The target is a DUF2132 domain-containing protein with the sequence: MPEFRSKDPLHGVTLERILVELVEFYGWEELARRVNVRVFQHDPTVPSGLKFLRKTPWAREKVEQLYRHMLREHPR

The starting binder is a nanobody (VHH) of 121 residues: QVQLVESGGGLVQAGDSLRLSCAASGLTFESYAMGWFRQAPGREREFVASITSRGFTRYGTDSVKGRFAISRDNAKNTMYLQMNSLKPEDTAVYYCAAREIFSPSSKYQYWGQGTQVTVSS

Predicted starting complex, target first:
């Protein structure tokens, strides 16, 4: 998987970590509404979601942008 | 057995502050997102705030955001809600809740018994 550059807020952050944190923050139901893909709607799991995202560039991009949104709008 | 126990509620005057605590046992705390909900008589249960295991916070309304602050101490298995500038409309039973981050359901699975907060004018 491509790694984010050092200036990118996602630098050094794996796709797995992004998905885990989004699922924790939104839950599967809200995540599925925000990223409208079947794998998040039907028996969702982190492994199945990762498998789909790794082979589906448009969905991965949506997930990454949602994570950037979360970091901006809901800081620690 | 998973147990969530709220404390810190009481009767206060408008403008006062309270700090609620939620002590969790019987779970791996770091595997749970934690939340506060409240319910006033005759109203639906309302989302107040949530916090992820990594500390990202979310608040239910703009009136709560800026007055309330959710936090957690993973070493103590405890979540907190600091409530400042309390108003009579904050009067409710406040519930602590926990949601397992890997569950396929986005619903909170475990709930405390609640602690009463009453704010008089």
């Amino acid at each position: 998987m491509p790694e984010f550059r050092s200036k990118d807020p996602l630098h050094g952050v794996t796709l797995e970590r992004i998905l885990v944190e989004l699922v924790e923050f939104y839950g599967w139901e809200e995540l599925a509404r925000r990223v409208n893909v079947r794998v998040f709607q039907h028996d969702p799991t982190v492994p199945s979601g990762l498998k789909f995202l790794r082979k589906t560039p448009w969905a991965r991009e949506k997930v990454e942008q949602l994570y950037r949104h979360m970091l901006r709008e809901h800081p620690r | 057995q998973v147990q969530l126990v709220e404390s810190g509620g009481g009767l206060v005057q408008a403008g006062d502050s309270l700090r609620l605590s939620c002590a969790a046992s019987g779970l791996t705390f770091e595997s749970y997102a934690m939340g506060w909900f409240r319910q006033a008589p005759g109203r639906e249960r309302e989302f107040v705030a949530s916090i992820t295991s990594r500390g990202f916070t979310r608040y239910g309304t703009d009136s709560v955001k800026g007055r309330f602050a959710i936090s957690r101490d993973n070493a103590k298995n405890t979540m907190y809600l600091q409530m400042n500038s309390l108003k009579p409309e904050d009067t409710a039973v406040y519930y602590c809740a926990a949601r397992e981050i890997f569950s396929p359901s986005s619903k909170y699975q475990y709930w405390g018994q609640g602690t009463q907060v009453t704010v008089s004018s």

The site is largely helical. On the target, acidic E21, E24, E29 and E30 lie alongside aromatic F25 and Y26, the valines V20, V23 and V46, and the C-terminal stretch from M70 to R76. The nanobody's CDR2 meets E21, E24, the aromatic pair, E30 and the C-terminus, while CDR3 reaches V20, E24, E29, P44 and V46. Numbering is sequential along each chain, and all mutations are in the nanobody. The structures and binding effects described here are computed and would need to be confirmed by experiment.

Trial 1, R58W, gives a poorer predicted binder than the starting design, which remains the baseline. In CDR2, R58 lies against target F25 and Y26 and forms a salt bridge with E30, despite the nearby positive charge of target R34. Tryptophan cannot supply that ion pair, but the variant has no reliably modelled pose, so its contacts are unknown.

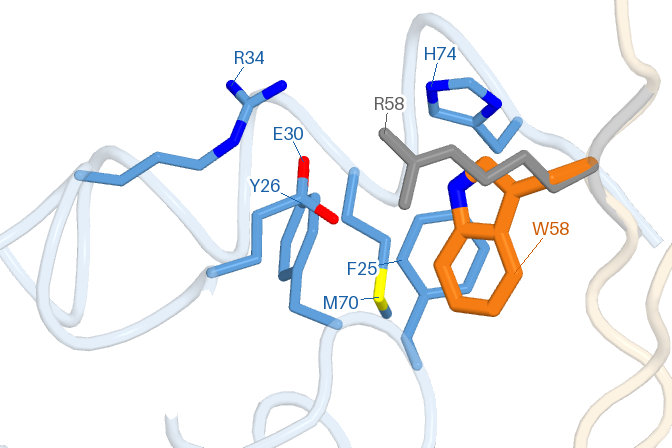
R58W laid onto the earlier design's pose, with the old side chain gray, the new one orange and target residues including F25, Y26, E30 and R34 blue. These views use one predicted model apiece and draw its polar contacts as dashes; the text follows the consensus of the predictions, so the two can differ.

In trial 2, F56R makes a better predicted binder and is carried forward. The CDR2 phenylalanine rests against target F25, M70, L71 and R76. Arginine keeps all but L71, adds a salt bridge to target E21, and both touches H74 and hydrogen-bonds to its backbone. Its long stem and polar tip seem to suit this mixed surface, even with the target's positive R76 close by.

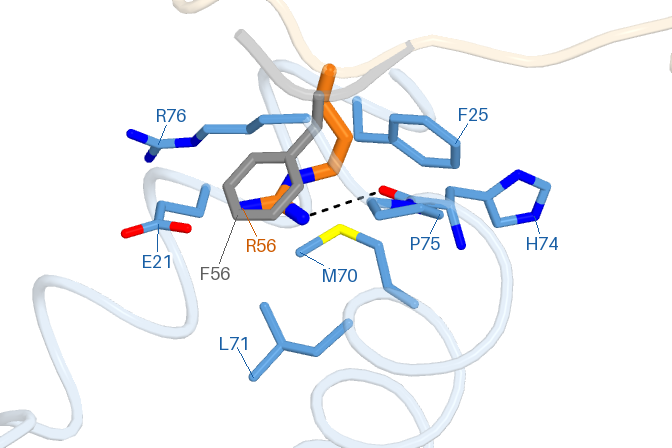
F56R with target residues including E21, F25, M70, H74 and R76.

Trial 3 combines S53K and T57P, and the result, a better predicted binder, becomes the baseline. Where S53 only grazes target E24, lysine lies against it, bringing a positive charge toward an acidic surface. Proline, like threonine before it, makes only marginal contact with target F25 and the C-terminus, but it may stiffen CDR2. The two contributions cannot be separated here.

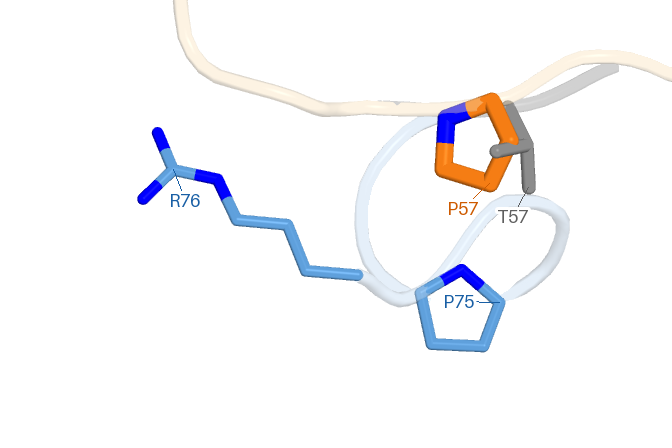
T57P beside target P75 and R76.

S103T, in trial 4, yields a poorer predicted binder and is dropped. Both serine and threonine just brush target W28 from this CDR3 position, so the contacts do not explain the difference.

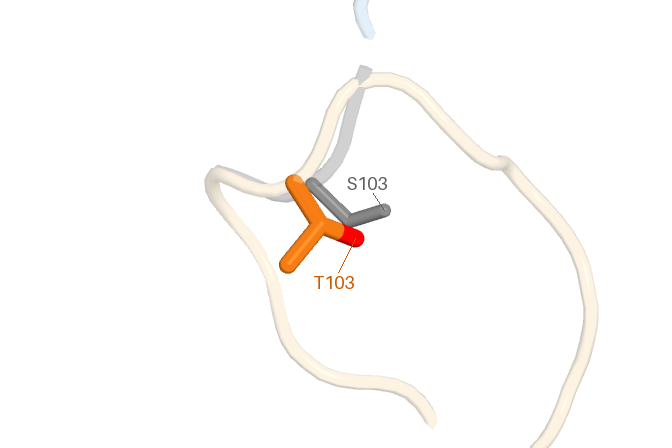
S103T, with no target residue close enough to be drawn.

With S106Y in trial 5, the design is a far poorer predicted binder. In the baseline, S106 of CDR3 sits against target E29 and hydrogen-bonds to its backbone. The variant cannot be placed on the target with confidence. A bulky ring may fit badly where a small polar side chain approaches the main chain, and serine is retained.

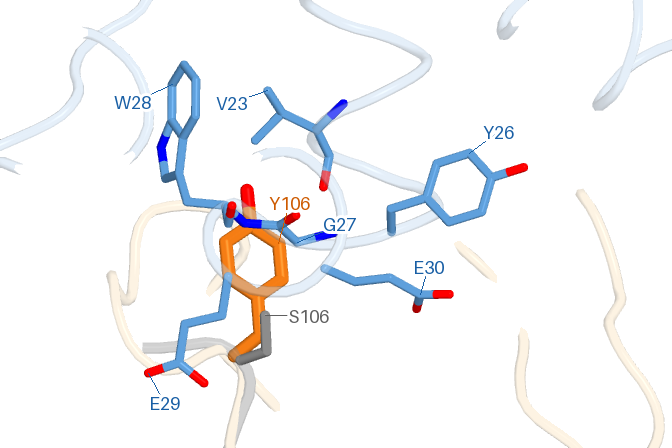
S106Y laid onto the earlier design's pose, with target V23 and Y26 through E30.

Trial 6 pairs R58L with S105R and produces a much poorer predicted binder, so neither is kept. Leucine still touches target F25 but gives up Y26 and the salt bridge to E30. In CDR3, S105 scarcely reaches target E29, and arginine there finds no stable partner. The losses at position 58 are a plausible cause, although the pairing leaves this open.

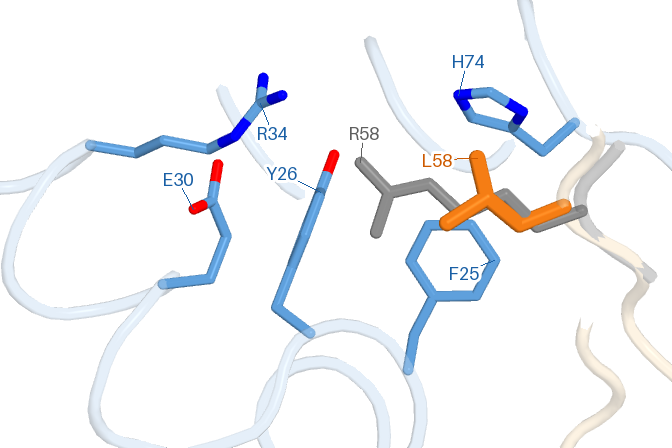
R58L with target F25, Y26, E30, R34 and H74.

R54S and R58I together, in trial 7, also make a far poorer predicted binder and are discarded. R54 of CDR2 lies along target E21 and E24 and forms a salt bridge with E24, whereas serine offers only a hydrogen bond to E24. Isoleucine at 58 retains just the contact with target F25. Removing both positive charges from a loop that faces glutamates is probably costly, though neither mutation is isolated.

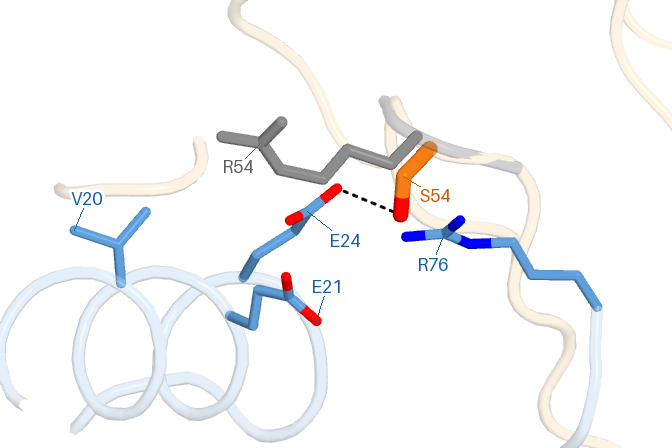
R54S with target V20, E21, E24 and R76.

Trial 8 introduces G55S and F102L, giving a poorer predicted binder that is not adopted. Position 55 stays at the fringe of target R76. Leucine at 102 in CDR3 preserves the contacts with target V20, V23 and V46 and the backbone hydrogen bond to W28. The contacts therefore offer no clear explanation. Leucine may cover the valines less fully, or CDR2 may need the flexibility of glycine.

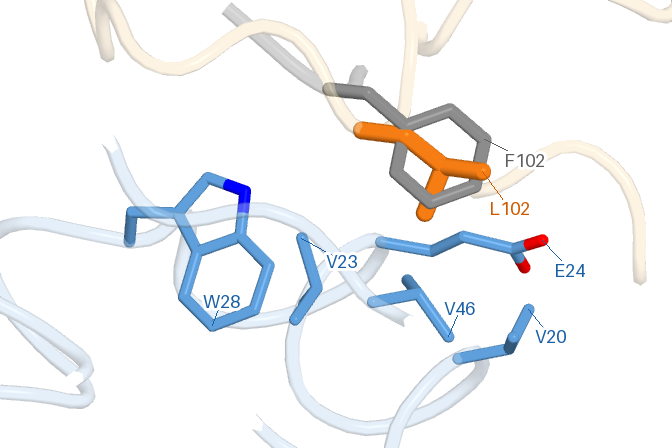
F102L with target V20, V23, E24, W28 and V46.

In trial 9, R99Y is a much poorer predicted binder, and the baseline stands. R99 of CDR3 donates a hydrogen bond to the backbone of target E24, while tyrosine instead leans on V23. Charge pairing also rearranges in CDR2: K53 takes up target E24, R54 switches to E21, and R58 loses E30. The penalty may thus extend beyond the mutated loop.

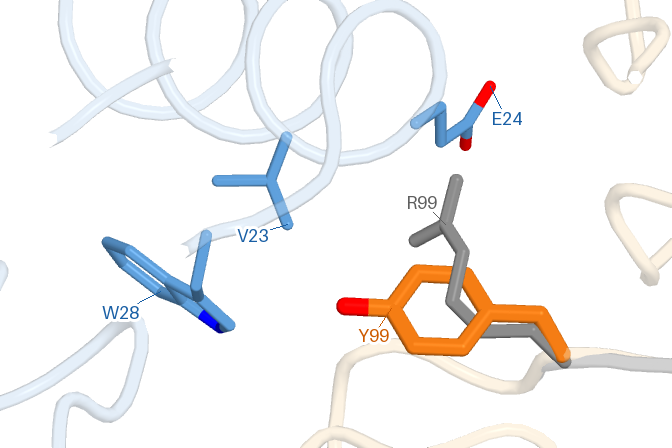
R99Y with target V23, E24 and W28, the old binder laid onto the new pose.

Trial 10 tests R56M, which gives a far poorer predicted binder and is rejected. Methionine keeps the packing against target F25, M70 and H74, but loses the contact with R76 and the hydrogen bond to the H74 backbone. The salt bridge from binder R58 to target E30 also disappears. As with phenylalanine, hydrophobic contact alone appears less suitable here than a side chain with a charged, hydrogen-bonding tip.

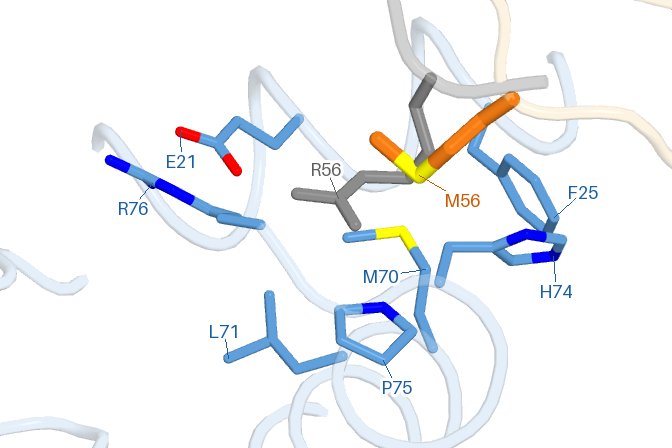
R56M with target residues including F25, M70, H74 and R76.

S106P, in trial 11, leaves the design a much poorer predicted binder and is set aside. No dependable pose emerges. Proline lacks the hydroxyl that serine presents to the backbone of target E29, and its ring may also distort CDR3.

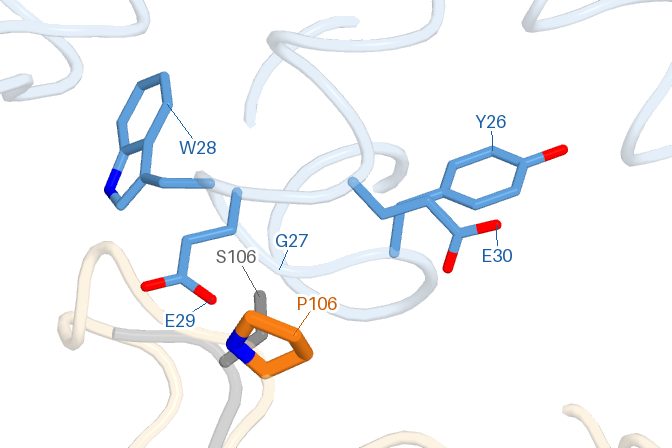
S106P laid onto the earlier design's pose, with target Y26 through E30.

Trial 12 tests S106N, which gives a better predicted binder and becomes the baseline. Serine contacts only target E29, whereas asparagine hydrogen-bonds to the backbone of Y26, W28 and E29, rests against G27 and E29, and bonds to E29 through its own backbone. A compact amide, able both to donate and to accept hydrogen bonds, appears to match this stretch of main chain in a way that tyrosine and proline cannot. The gain comes even though binder R99 loses its hydrogen bond to target E24.

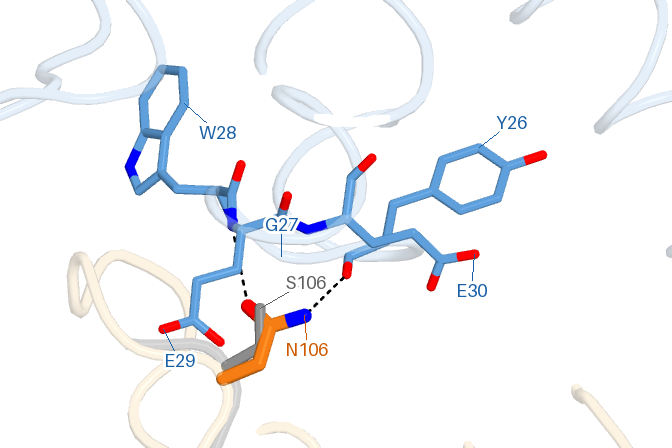
S106N with target Y26, G27, W28, E29 and E30.

In trial 13, R99T results in a far poorer predicted binder, so arginine stays. In this baseline R99 only skims target E24 and G27, and threonine makes no lasting contact, a local difference too small to explain the outcome. However, binder I101 loses target E24, F102 loses V23, and R54 no longer lies against E21. Taken with R99Y, this suggests that arginine helps through its charge or by positioning other interface residues.

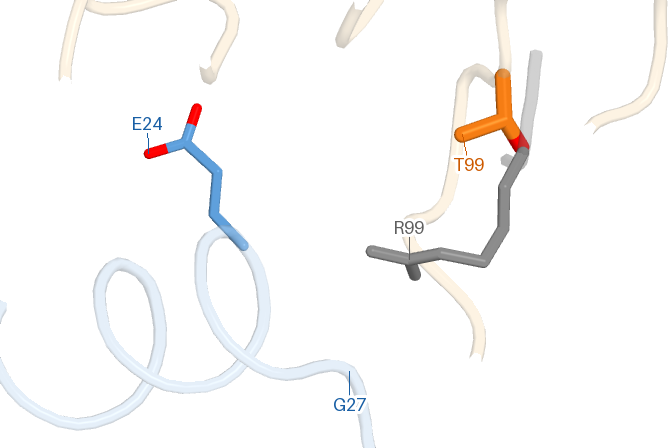
R99T beside target E24 and G27.

R56G, in trial 14, makes a much poorer predicted binder and is not kept. Without a side chain, position 56 loses its hold on target F25, M70, H74 and R76, and the nanobody shifts on the site. Binder F47 replaces T52 against target F25, while T52 and G55 form hydrogen bonds to E24. These new contacts apparently do not compensate, which suggests that R56 anchors CDR2.

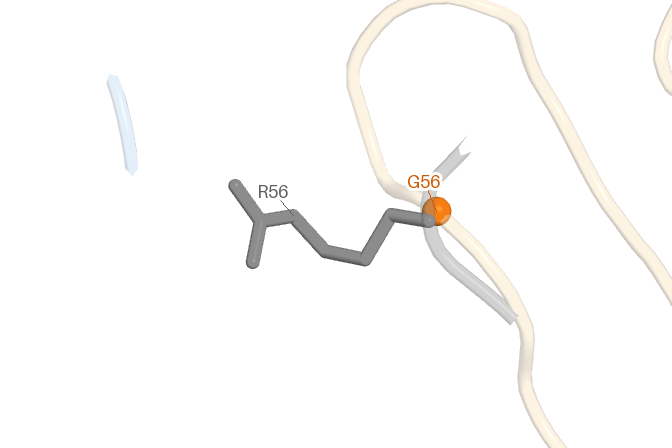
R56G, with the old binder laid onto the new pose and no target residue close enough to be drawn.

Trial 15, K53N, gives a comparable predicted binder, and the baseline keeps lysine. Asparagine has only slight contact with target E24, but binder R56 regains its salt bridge to E21 and R99 its hydrogen bond to the E24 backbone. A positive charge at position 53 therefore seems dispensable.

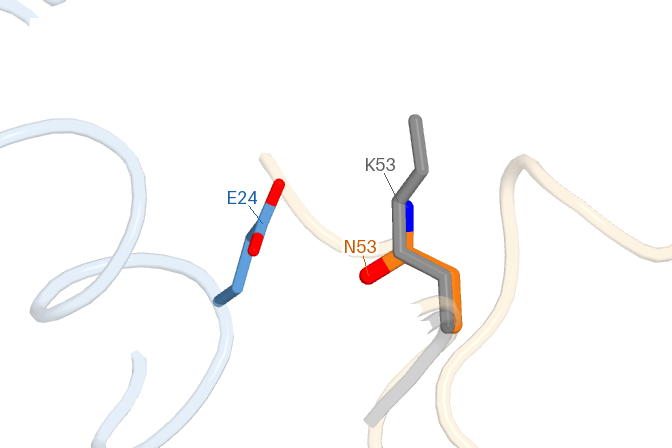
K53N beside target E24.

With T52I in trial 16, the design is a poorer predicted binder, and threonine is retained. Both side chains sit against target F25 and E24, but with isoleucine the neighbouring K53 and R54 lose their packing on E24. Binder R99 and F102 gain contacts with that glutamate, apparently without offsetting the loss. The larger, nonpolar side chain may crowd this part of CDR2.

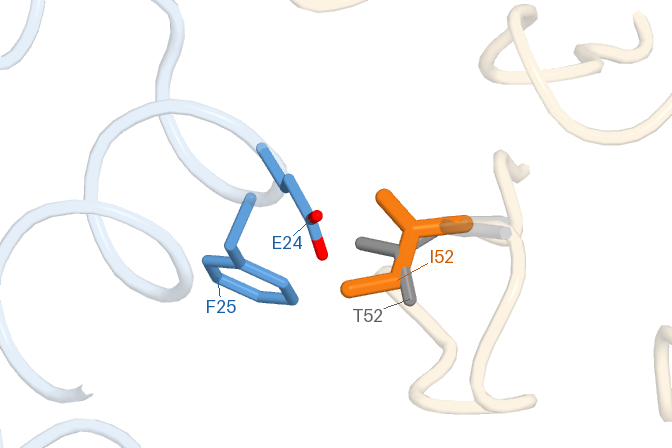
T52I with target E24 and F25.

Trial 17, F102V, yields a poorer predicted binder and leaves the baseline unchanged. Phenylalanine spans target V20, V23 and V46, whereas valine loses them and merely grazes W28. Binder R54 also loses packing against target E21 and E24. Valine is probably too short to reach the hydrophobic patch.

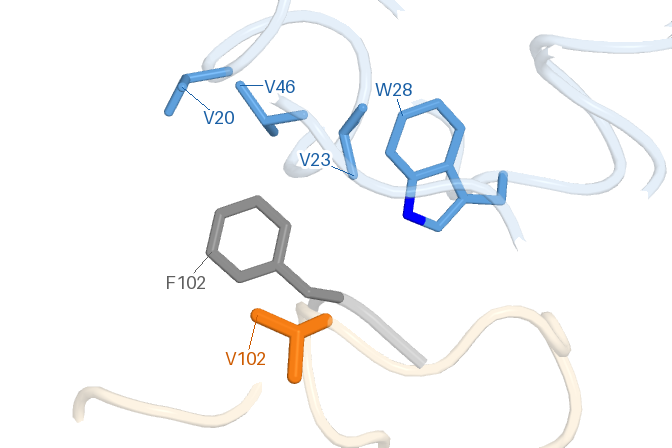
F102V with target V20, V23, W28 and V46.

The best design overall carries S53K, F56R, T57P and S106N. It is a far better predicted binder than the starting nanobody, and its interface is modelled with confidence. Its sequence is: QVQLVESGGGLVQAGDSLRLSCAASGLTFESYAMGWFRQAPGREREFVASITKRGRPRYGTDSVKGRFAISRDNAKNTMYLQMNSLKPEDTAVYYCAAREIFSPSNKYQYWGQGTQVTVSS

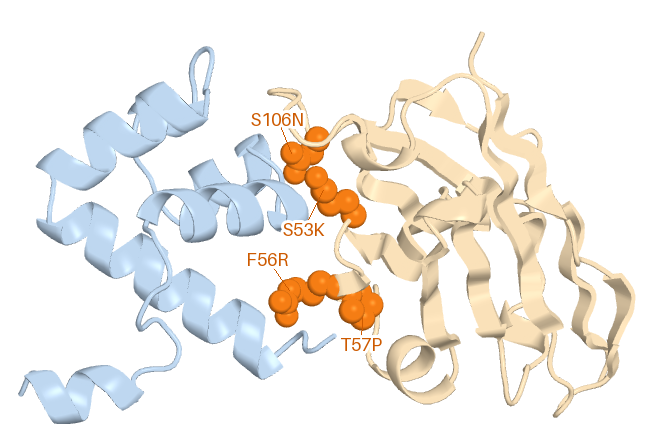
The whole final complex, with the target pale blue, the binder pale orange and the side chains that differ from the start as orange spheres.

The predictions favor a binder that brings positive charge to this target's glutamates and hydrogen bonds to its exposed backbone. In CDR2, they favor arginine at 56, which lies across target F25 and M70 and reaches the H74 backbone, and arginine at 58, which covers F25 and Y26 and pairs with E30. Binder R54 pairs with target E24, although its contribution is never tested alone. Threonine is preferred to isoleucine at 52, position 53 accepts lysine or asparagine, and proline is compatible with 57.

In CDR3, the predictions favor a large hydrophobic side chain at 102 over the target's valines, a compact amide at 106 against the target backbone from Y26 to E29, and arginine at 99 despite its sparse direct contacts. They disfavor hydrophobic replacements for the arginines at 56 and 58, glycine at 56, tyrosine or threonine at 99, valine at 102, threonine at 103, and tyrosine or proline at 106.